The surface this binder covers is built almost entirely from helices. Hydrophobic side chains, including a pair of phenylalanines, run through its middle, with serines and glutamines toward one side and asparagines and acidic residues toward the other. It belongs to a HEAT repeat domain-containing protein from Candidatus Marinimicrobia, and the sequence here may be just one domain of that protein.

Target: MKRRTVTKAILTLLAVGMITGAVYPYAAEKHETIWLIKTLRSENLGMRVSTAQILAQNGEQKALKPLIRMLKKDVNDFARFSAAVALAQLGNINALDALKFSGRYDRNENVRSMAEDAIFEIKRSEVILALN

Starting design, a 74-residue minibinder: MRISFEEFERRLERIKELAESGRPDEAARALRELAEDSGIPVVEVAAIALILVAFPDRFPGSLASLKRRYFPEA

Predicted structure:
Amino acid sequence: MKRRTVTKAILTLLAVGMITGAVYPYAAEKHETIWLIKTLRSENLGMRVSTAQILAQNGEQKALKPLIRMLKKDVNDFARFSAAVALAQLGNINALDALKFSGRYDRNENVRSMAEDAIFEIKRSEVILALN
Amino acid sequence: MRISFEEFERRLERIKELAESGRPDEAARALRELAEDSGIPVVEVAAIALILVAFPDRFPGSLASLKRRYFPEA
Repeated sequence: MKRRTVTKAILTLLAVGMITGAVYPYAAEKHETIWLIKTLRSENLGMRVSTAQILAQNGEQKALKPLIRMLKKDVNDFARFSAAVALAQLGNINALDALKFSGRYDRNENVRSMAEDAIFEIKRSEVILALN
Repeated sequence: MRISFEEFERRLERIKELAESGRPDEAARALRELAEDSGIPVVEVAAIALILVAFPDRFPGSLASLKRRYFPEA
């Protein structure tokens, strides 16, 4: 099998895996930050969810406002849930107002509950950082 | 630890199955119970569960890192 055929197979897996996100990118995710932020607005739910988790695991603070938008505006409750988890992982205190709003007013009970957990985790992380 | 890593993995797989079969409230309860039983913060359990749903054919370094942090004897 030629290298071009293997490359095409990898590109096909990445096209399918854009829904699933990251077989390859766990090692290479930093150089894709701008592309990932754009992908948070994908029409594909799986791409929005997976991208949110990749950005969060990378600690990418540039994703803060896009993730807040996802939390507040995404029509899909699973996407909003994923955004709450991602914001907690980022640990940025500037997410707290959005999380408080979603914890009170989101239509979905699981999103509300996760937003409250995210607030707790961000505040806990701030305390731990201050003690160190 | 309250539960073994093998039990933790098994319960994560159950959470994934519940979510994929359209039972999100049951998945959310199982996720919260797993966090309680393992002593792992619910946000971290949720993050790993979301990775499993989003990347079904791969366990990334995130699960291995969680294992080292919370199941050091495994």

The binder's third helix supplies most of the contact. Its A46 and L50 lie against the target's F81 and V85, and L50 also reaches the target's Q53, F78 and S82. From the second helix, the binder's D25 and R32 make polar contacts with the target's N110, S113 and D117.

All the structures and effects described here come from computation, and none was measured in an experiment. Each mutant is built on the best design so far, called the template, and compared with it. Mutations always refer to the binder.

The first mutant is A47→R, in the third helix, where the alanine only grazes the target's Q53, V85 and Q89. The mutation is predicted to destabilize the complex. The arginine does pack against V85 and Q89, but the added contact brings no benefit. A likely reason is that a long, charged side chain is costly to confine beside a hydrophobic residue with no acidic partner. The template keeps its alanine.

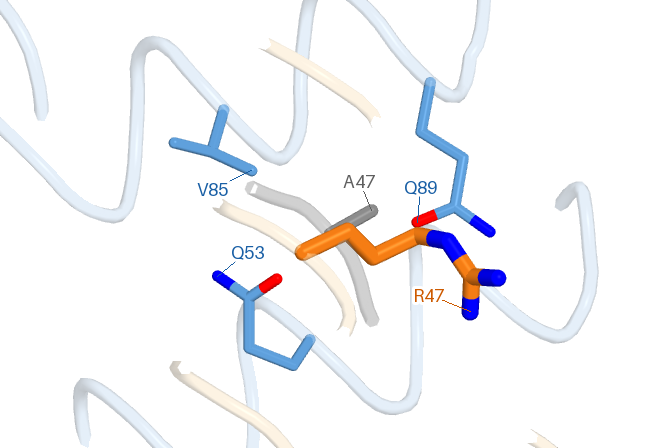
A47→R beside the target's Q53, V85 and Q89, with the old side chain in gray, the new one in orange and target residues in blue. Each close-up shows one of several predicted models, with close polar atoms joined by dashes; a bond that most other predictions lack is treated as absent in the text.

R58→Q + S62→D alters the fourth helix. R58 has no consistent contact with the target, and S62 just brushes the target's Q57. The predicted stability of the complex is essentially unchanged. The new glutamine rests against the target's Y24, while the aspartate stays as marginal as the serine was. These positions are probably peripheral enough to tolerate a shift in charge, and neither mutation is kept.

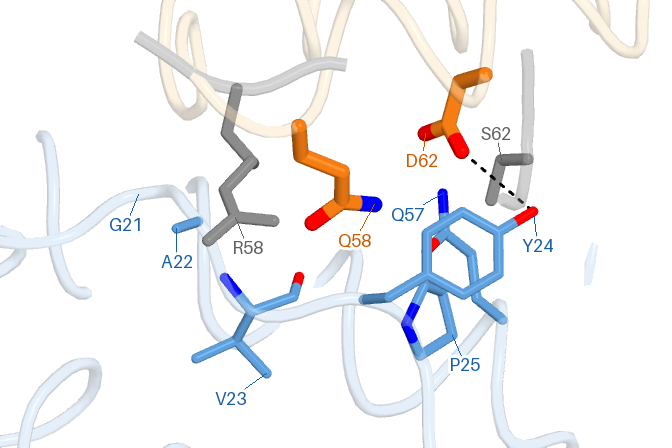
R58→Q + S62→D, with the target's Q57 and the stretch from G21 to P25.

A54→K changes the end of the third helix, where the alanine sits against the target's S50. This is predicted to destabilize the complex severely, and the model can no longer place the binder with confidence. Alanine lets a helix come very close to its partner, so lysine may simply be too long for the gap. It is discarded.

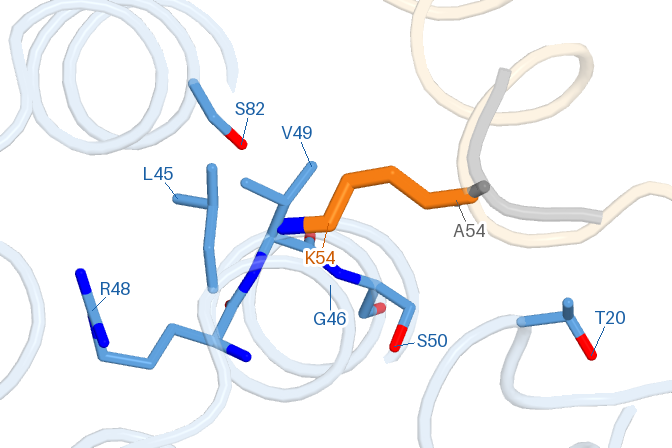
A54→K laid onto the template's pose, near the target's G46, R48, V49 and S50.

Near the other end of that helix is V43→Y. The valine nestles among the target's A88, D117 and E121. With tyrosine there, the complex is predicted to be less stable, and its geometry becomes uncertain. A space that suits a compact, branched side chain plausibly cannot take an aromatic ring, so V43 stays.

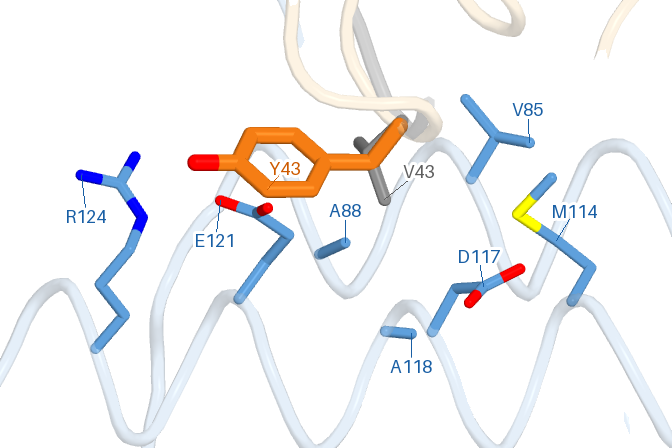
V43→Y laid onto the template's pose, among the target's A88, M114, D117 and E121.

F55→L falls in the loop after the third helix, where the phenylalanine contacts the target's S50 and I54. The prediction is a strong destabilization, with no reliable binding pose. Leucine is a smaller hydrophobic residue that could reasonably meet the same neighbors, and the contacts do not explain so large an effect. The template is unchanged.

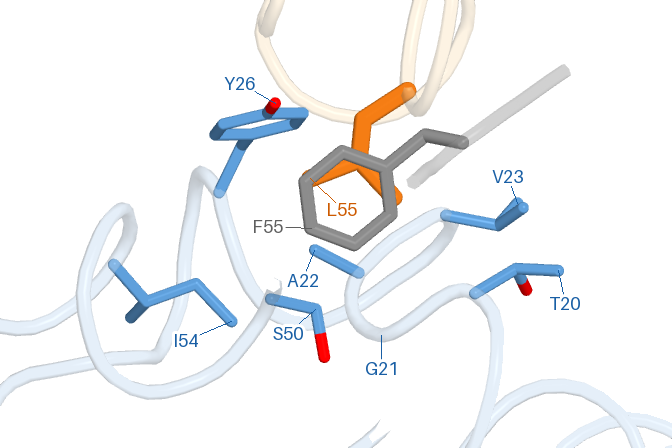
F55→L laid onto the template's pose, with the target's S50, I54 and Y26 nearby.

In R32→I + P41→Y, the arginine being replaced hydrogen-bonds to the target's S113 and forms a salt bridge with D117. The proline, in a loop, lies at the fringe of the target's E121 and R124. Together the mutations are predicted to destabilize the complex greatly, leaving no dependable pose. Isoleucine cannot reproduce the arginine's polar interactions, and removing a proline may loosen the loop. Either could be responsible, and both are dropped.

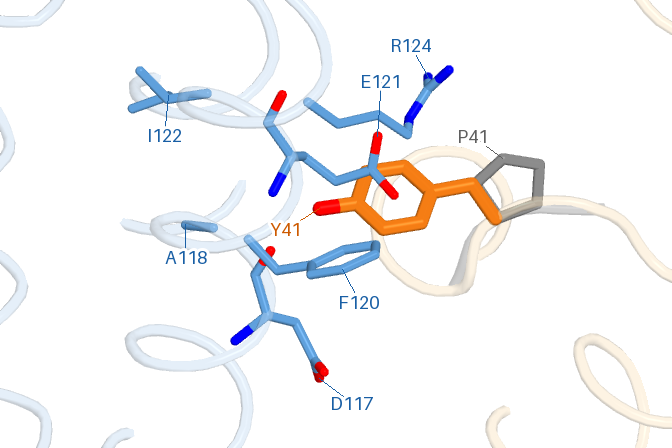
P41→Y from the double mutant, laid onto the template's pose near the target's F120, E121 and R124.

V43→R returns to the valine that contacts the target's A88, D117 and E121. A large loss of stability is predicted, and the binder's placement is again uncertain. Arginine might look like a natural match for those acidic residues, but a salt bridge needs suitable geometry as well as opposite charges. Taken with the tyrosine result, this suggests that space is the constraint here. The valine remains.

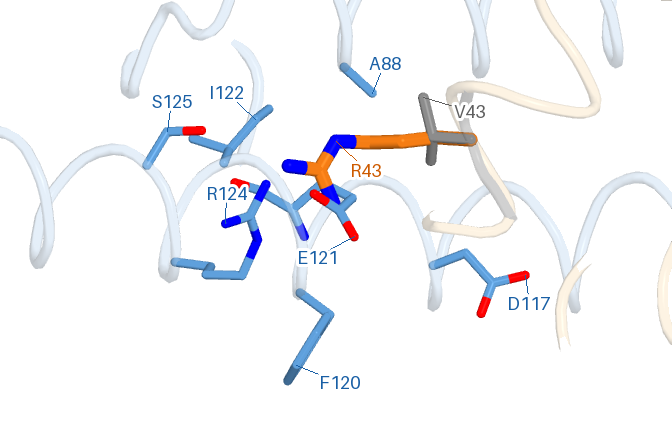
V43→R laid onto the template's pose, near the target's A88, D117, E121 and R124.

D25→R + R32→K changes the polar contacts of the second helix. D25 hydrogen-bonds to the target's N110, and R32 engages S113 and D117. The pair is predicted to destabilize the complex sharply, and no trustworthy pose emerges. Lysine keeps the positive charge but lacks arginine's broad hydrogen-bonding head, while the mutation at 25 reverses a charge and adds length. The effects cannot be separated, and neither mutation is carried forward.

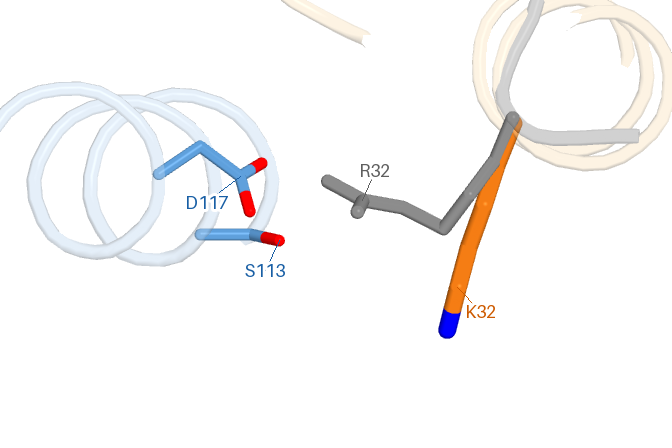
R32→K from the double mutant, laid onto the template's pose opposite the target's S113 and D117.

A54→Q puts a neutral polar side chain in place of the alanine that touches the target's S50. The complex is predicted to lose stability, though less than with lysine, and the pose is doubtful. Since glutamine carries no charge, bulk is probably at least part of the trouble at this position. The template stays as it is.

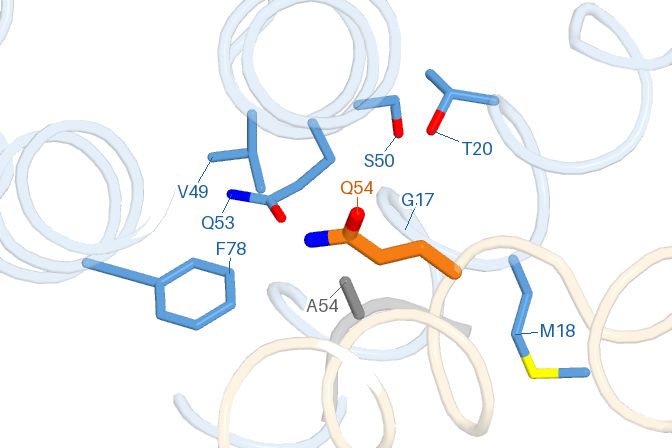
A54→Q with the target's T20, V49, S50 and Q53.

V53→L + F55→L combines a mutation at the valine that meets the target's F78 with one at the phenylalanine that meets the target's S50 and I54. The predicted result is a heavily destabilized complex without a well-defined pose. F55→L alone did about as poorly on this template, so the mutant says little about leucine at binder position 53. It is set aside.

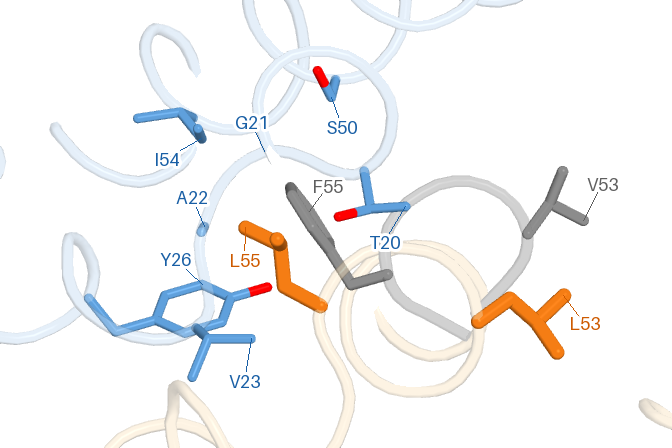
V53→L + F55→L laid onto the template's pose, with the target's S50, I54 and Y26.

A54→N tries a shorter amide against the target's S50, again replacing the alanine. This too is predicted to destabilize the complex, and the model is unsure where the binder sits. Lysine, glutamine and asparagine are all larger and more polar than alanine, which points to a close approach with little room for a polar group. A54 is retained.

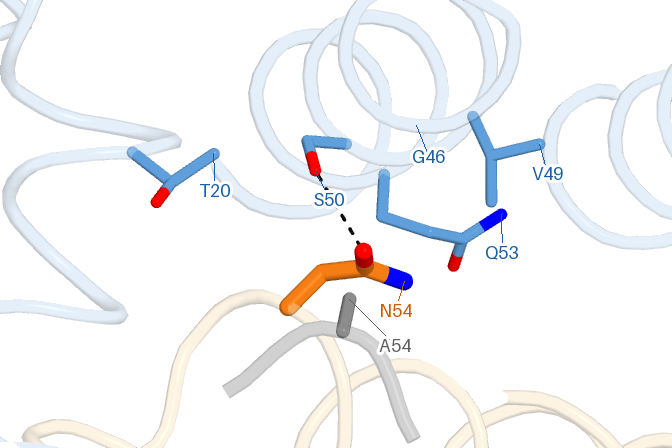
A54→N beside the target's G46, V49, S50 and Q53.

F59→Y adds a hydroxyl to a fourth-helix residue that has no lasting contact with the target. The mutation is predicted to stabilize the complex. The tyrosine makes no steady contact either, so the interface offers no direct explanation. It may influence how the binder's own helices and loop settle. This mutant becomes the template.

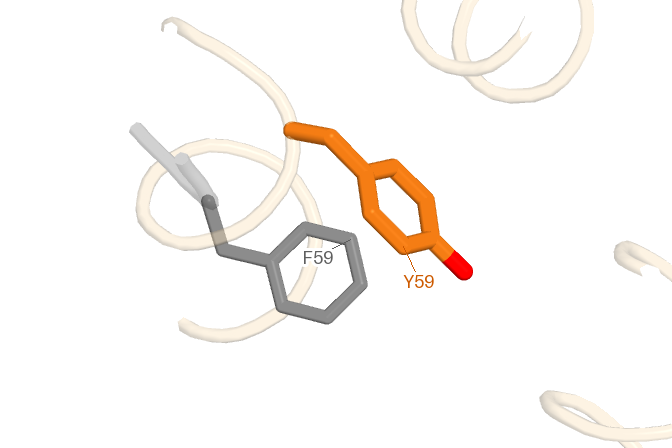
F59→Y, with no target residue close enough to be drawn.

A47→R is now tested with Y59 present, replacing the alanine that lightly touches the target's Q53, V85 and Q89. The predicted destabilization is large this time, and the pose is no longer reliable. Arginine has been unfavorable on both backgrounds, which supports the idea that this spot has little use for a long, charged residue. The alanine stays.

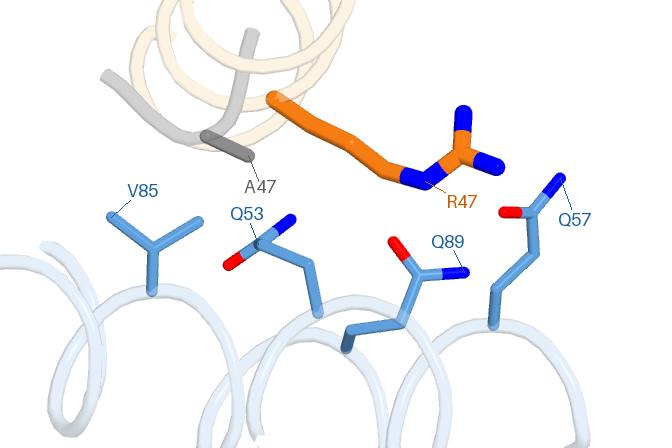
A47→R on the Y59 template, near the target's Q53, Q57, V85 and Q89.

V42→R + A46→I enlarges two residues of the third helix. V42 leans on the target's D117, and A46 faces F81 and V85. These mutations are predicted to destabilize the complex markedly, and the model finds no convincing placement. Isoleucine could hold the helix away from the hydrophobic patch, or arginine could crowd the place where the binder's R32 already meets D117. The blame cannot be assigned to either, and neither is kept.

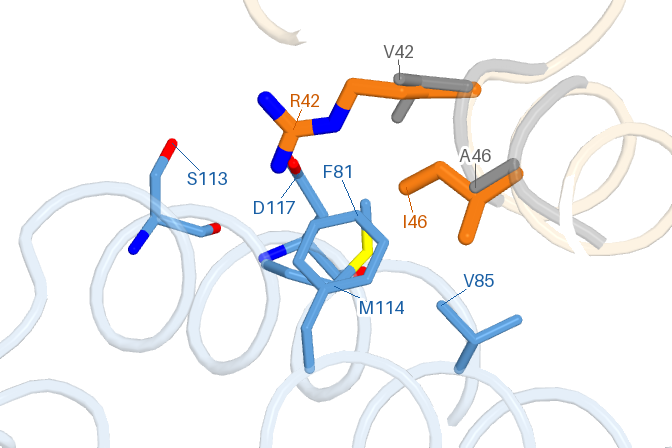
V42→R + A46→I laid onto the template's pose, facing the target's F81, V85, M114 and D117.

F55→L is also tested with Y59 present, replacing the loop phenylalanine that lies against the target's S50 and I54. Here it is predicted to stabilize the complex strongly. The leucine keeps those neighbors and adds the target's Q53. Meanwhile the binder's V53 loses contact with the target's F78, and its A54 with the target's V49, suggesting a small shift in how the helix sits.

The same mutation was strongly unfavorable with F59, and the only difference now is the tyrosine. Positions 55 and 59 may work together to shape this corner of the binder, although the contacts do not reveal how. L55 joins Y59 in the template.

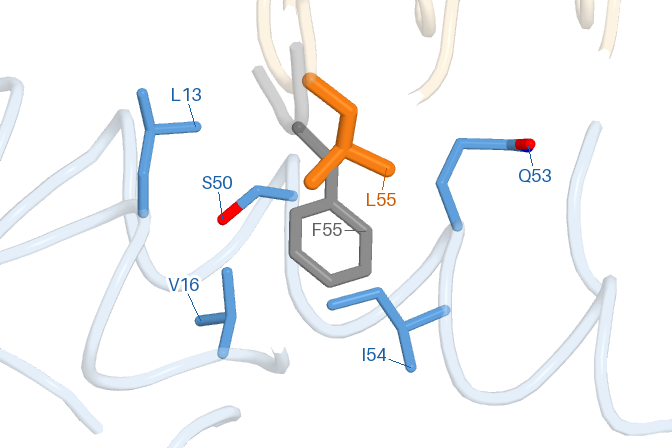
F55→L on the Y59 template, with the target's L13, V16, S50, Q53 and I54.

A28→M + L31→V changes the second helix, where A28 contacts the target's N110 and L31 has no regular target partner. The pair is predicted to stabilize the complex. The methionine still meets N110 and extends to the target's F78 and F81, while the valine just skims F81. The binder's D25 gains hydrogen bonds to the target's N108 and, through the backbone, to N110, though it also comes close to the like-charged D77. Farther away, the binder's R58 stops packing against the target's I54.

Methionine is flexible and fits well against aromatic rings, so it is a plausible source of the gain, perhaps with the smaller valine making room. Neither mutation was tested alone, and both are carried forward.

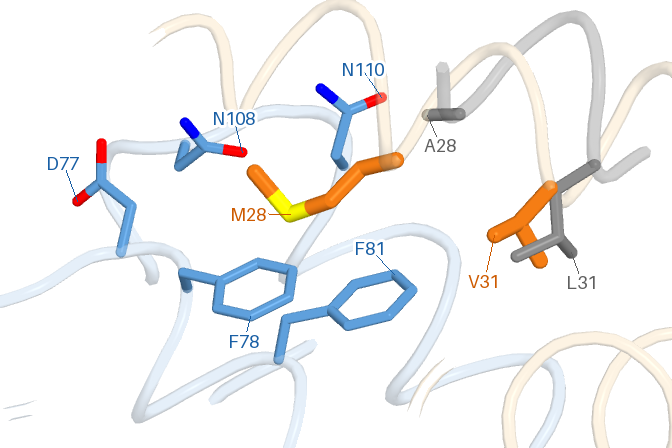
A28→M + L31→V, with the target's D77, F78, F81, N108 and N110.

That mutant is the best design overall. It differs from the start by A28→M + L31→V + F55→L + F59→Y, and it is predicted to form a far more stable complex, with a confidently modelled interface.

Final design: MRISFEEFERRLERIKELAESGRPDEAMRAVRELAEDSGIPVVEVAAIALILVALPDRYPGSLASLKRRYFPEA

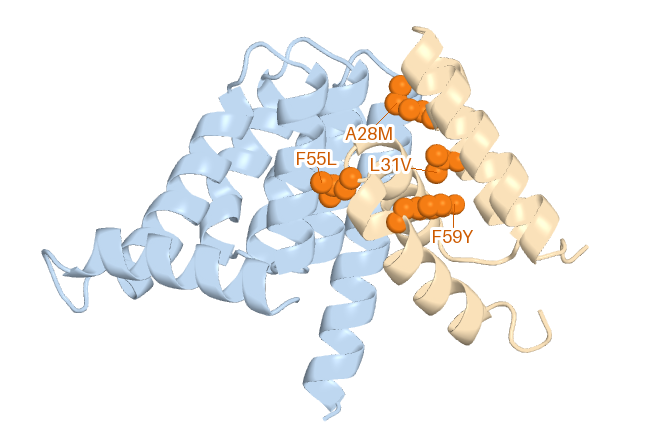
The final complex, with the target in pale blue, the binder in pale orange and the side chains that differ from the start as orange spheres.

For this target, the predictions favor hydrophobic coverage of F78, F81 and V85. The binder provides it with a small A46, a leucine at 50 and a flexible M28, which arrived together with V31, while its P24 adds contact with F78. Along the polar side, the favored designs keep D25 for hydrogen bonds to the target's N108 and N110, and R32 for a salt bridge to D117, although these were only ever mutated in pairs. Toward the other side, the binder's I51 meets the target's Q57, and the target's S50, Q53 and I54 suit a leucine at binder position 55, provided position 59 is tyrosine.

The predictions also favor compact side chains along the third helix: valine at 42 and 43, and alanine at 47 and 54. They argue against tyrosine or arginine at 43, arginine at 47 and larger polar residues at 54. Even beside the target's acidic D117 and E121, a close fit appears to matter more than an extra positive charge.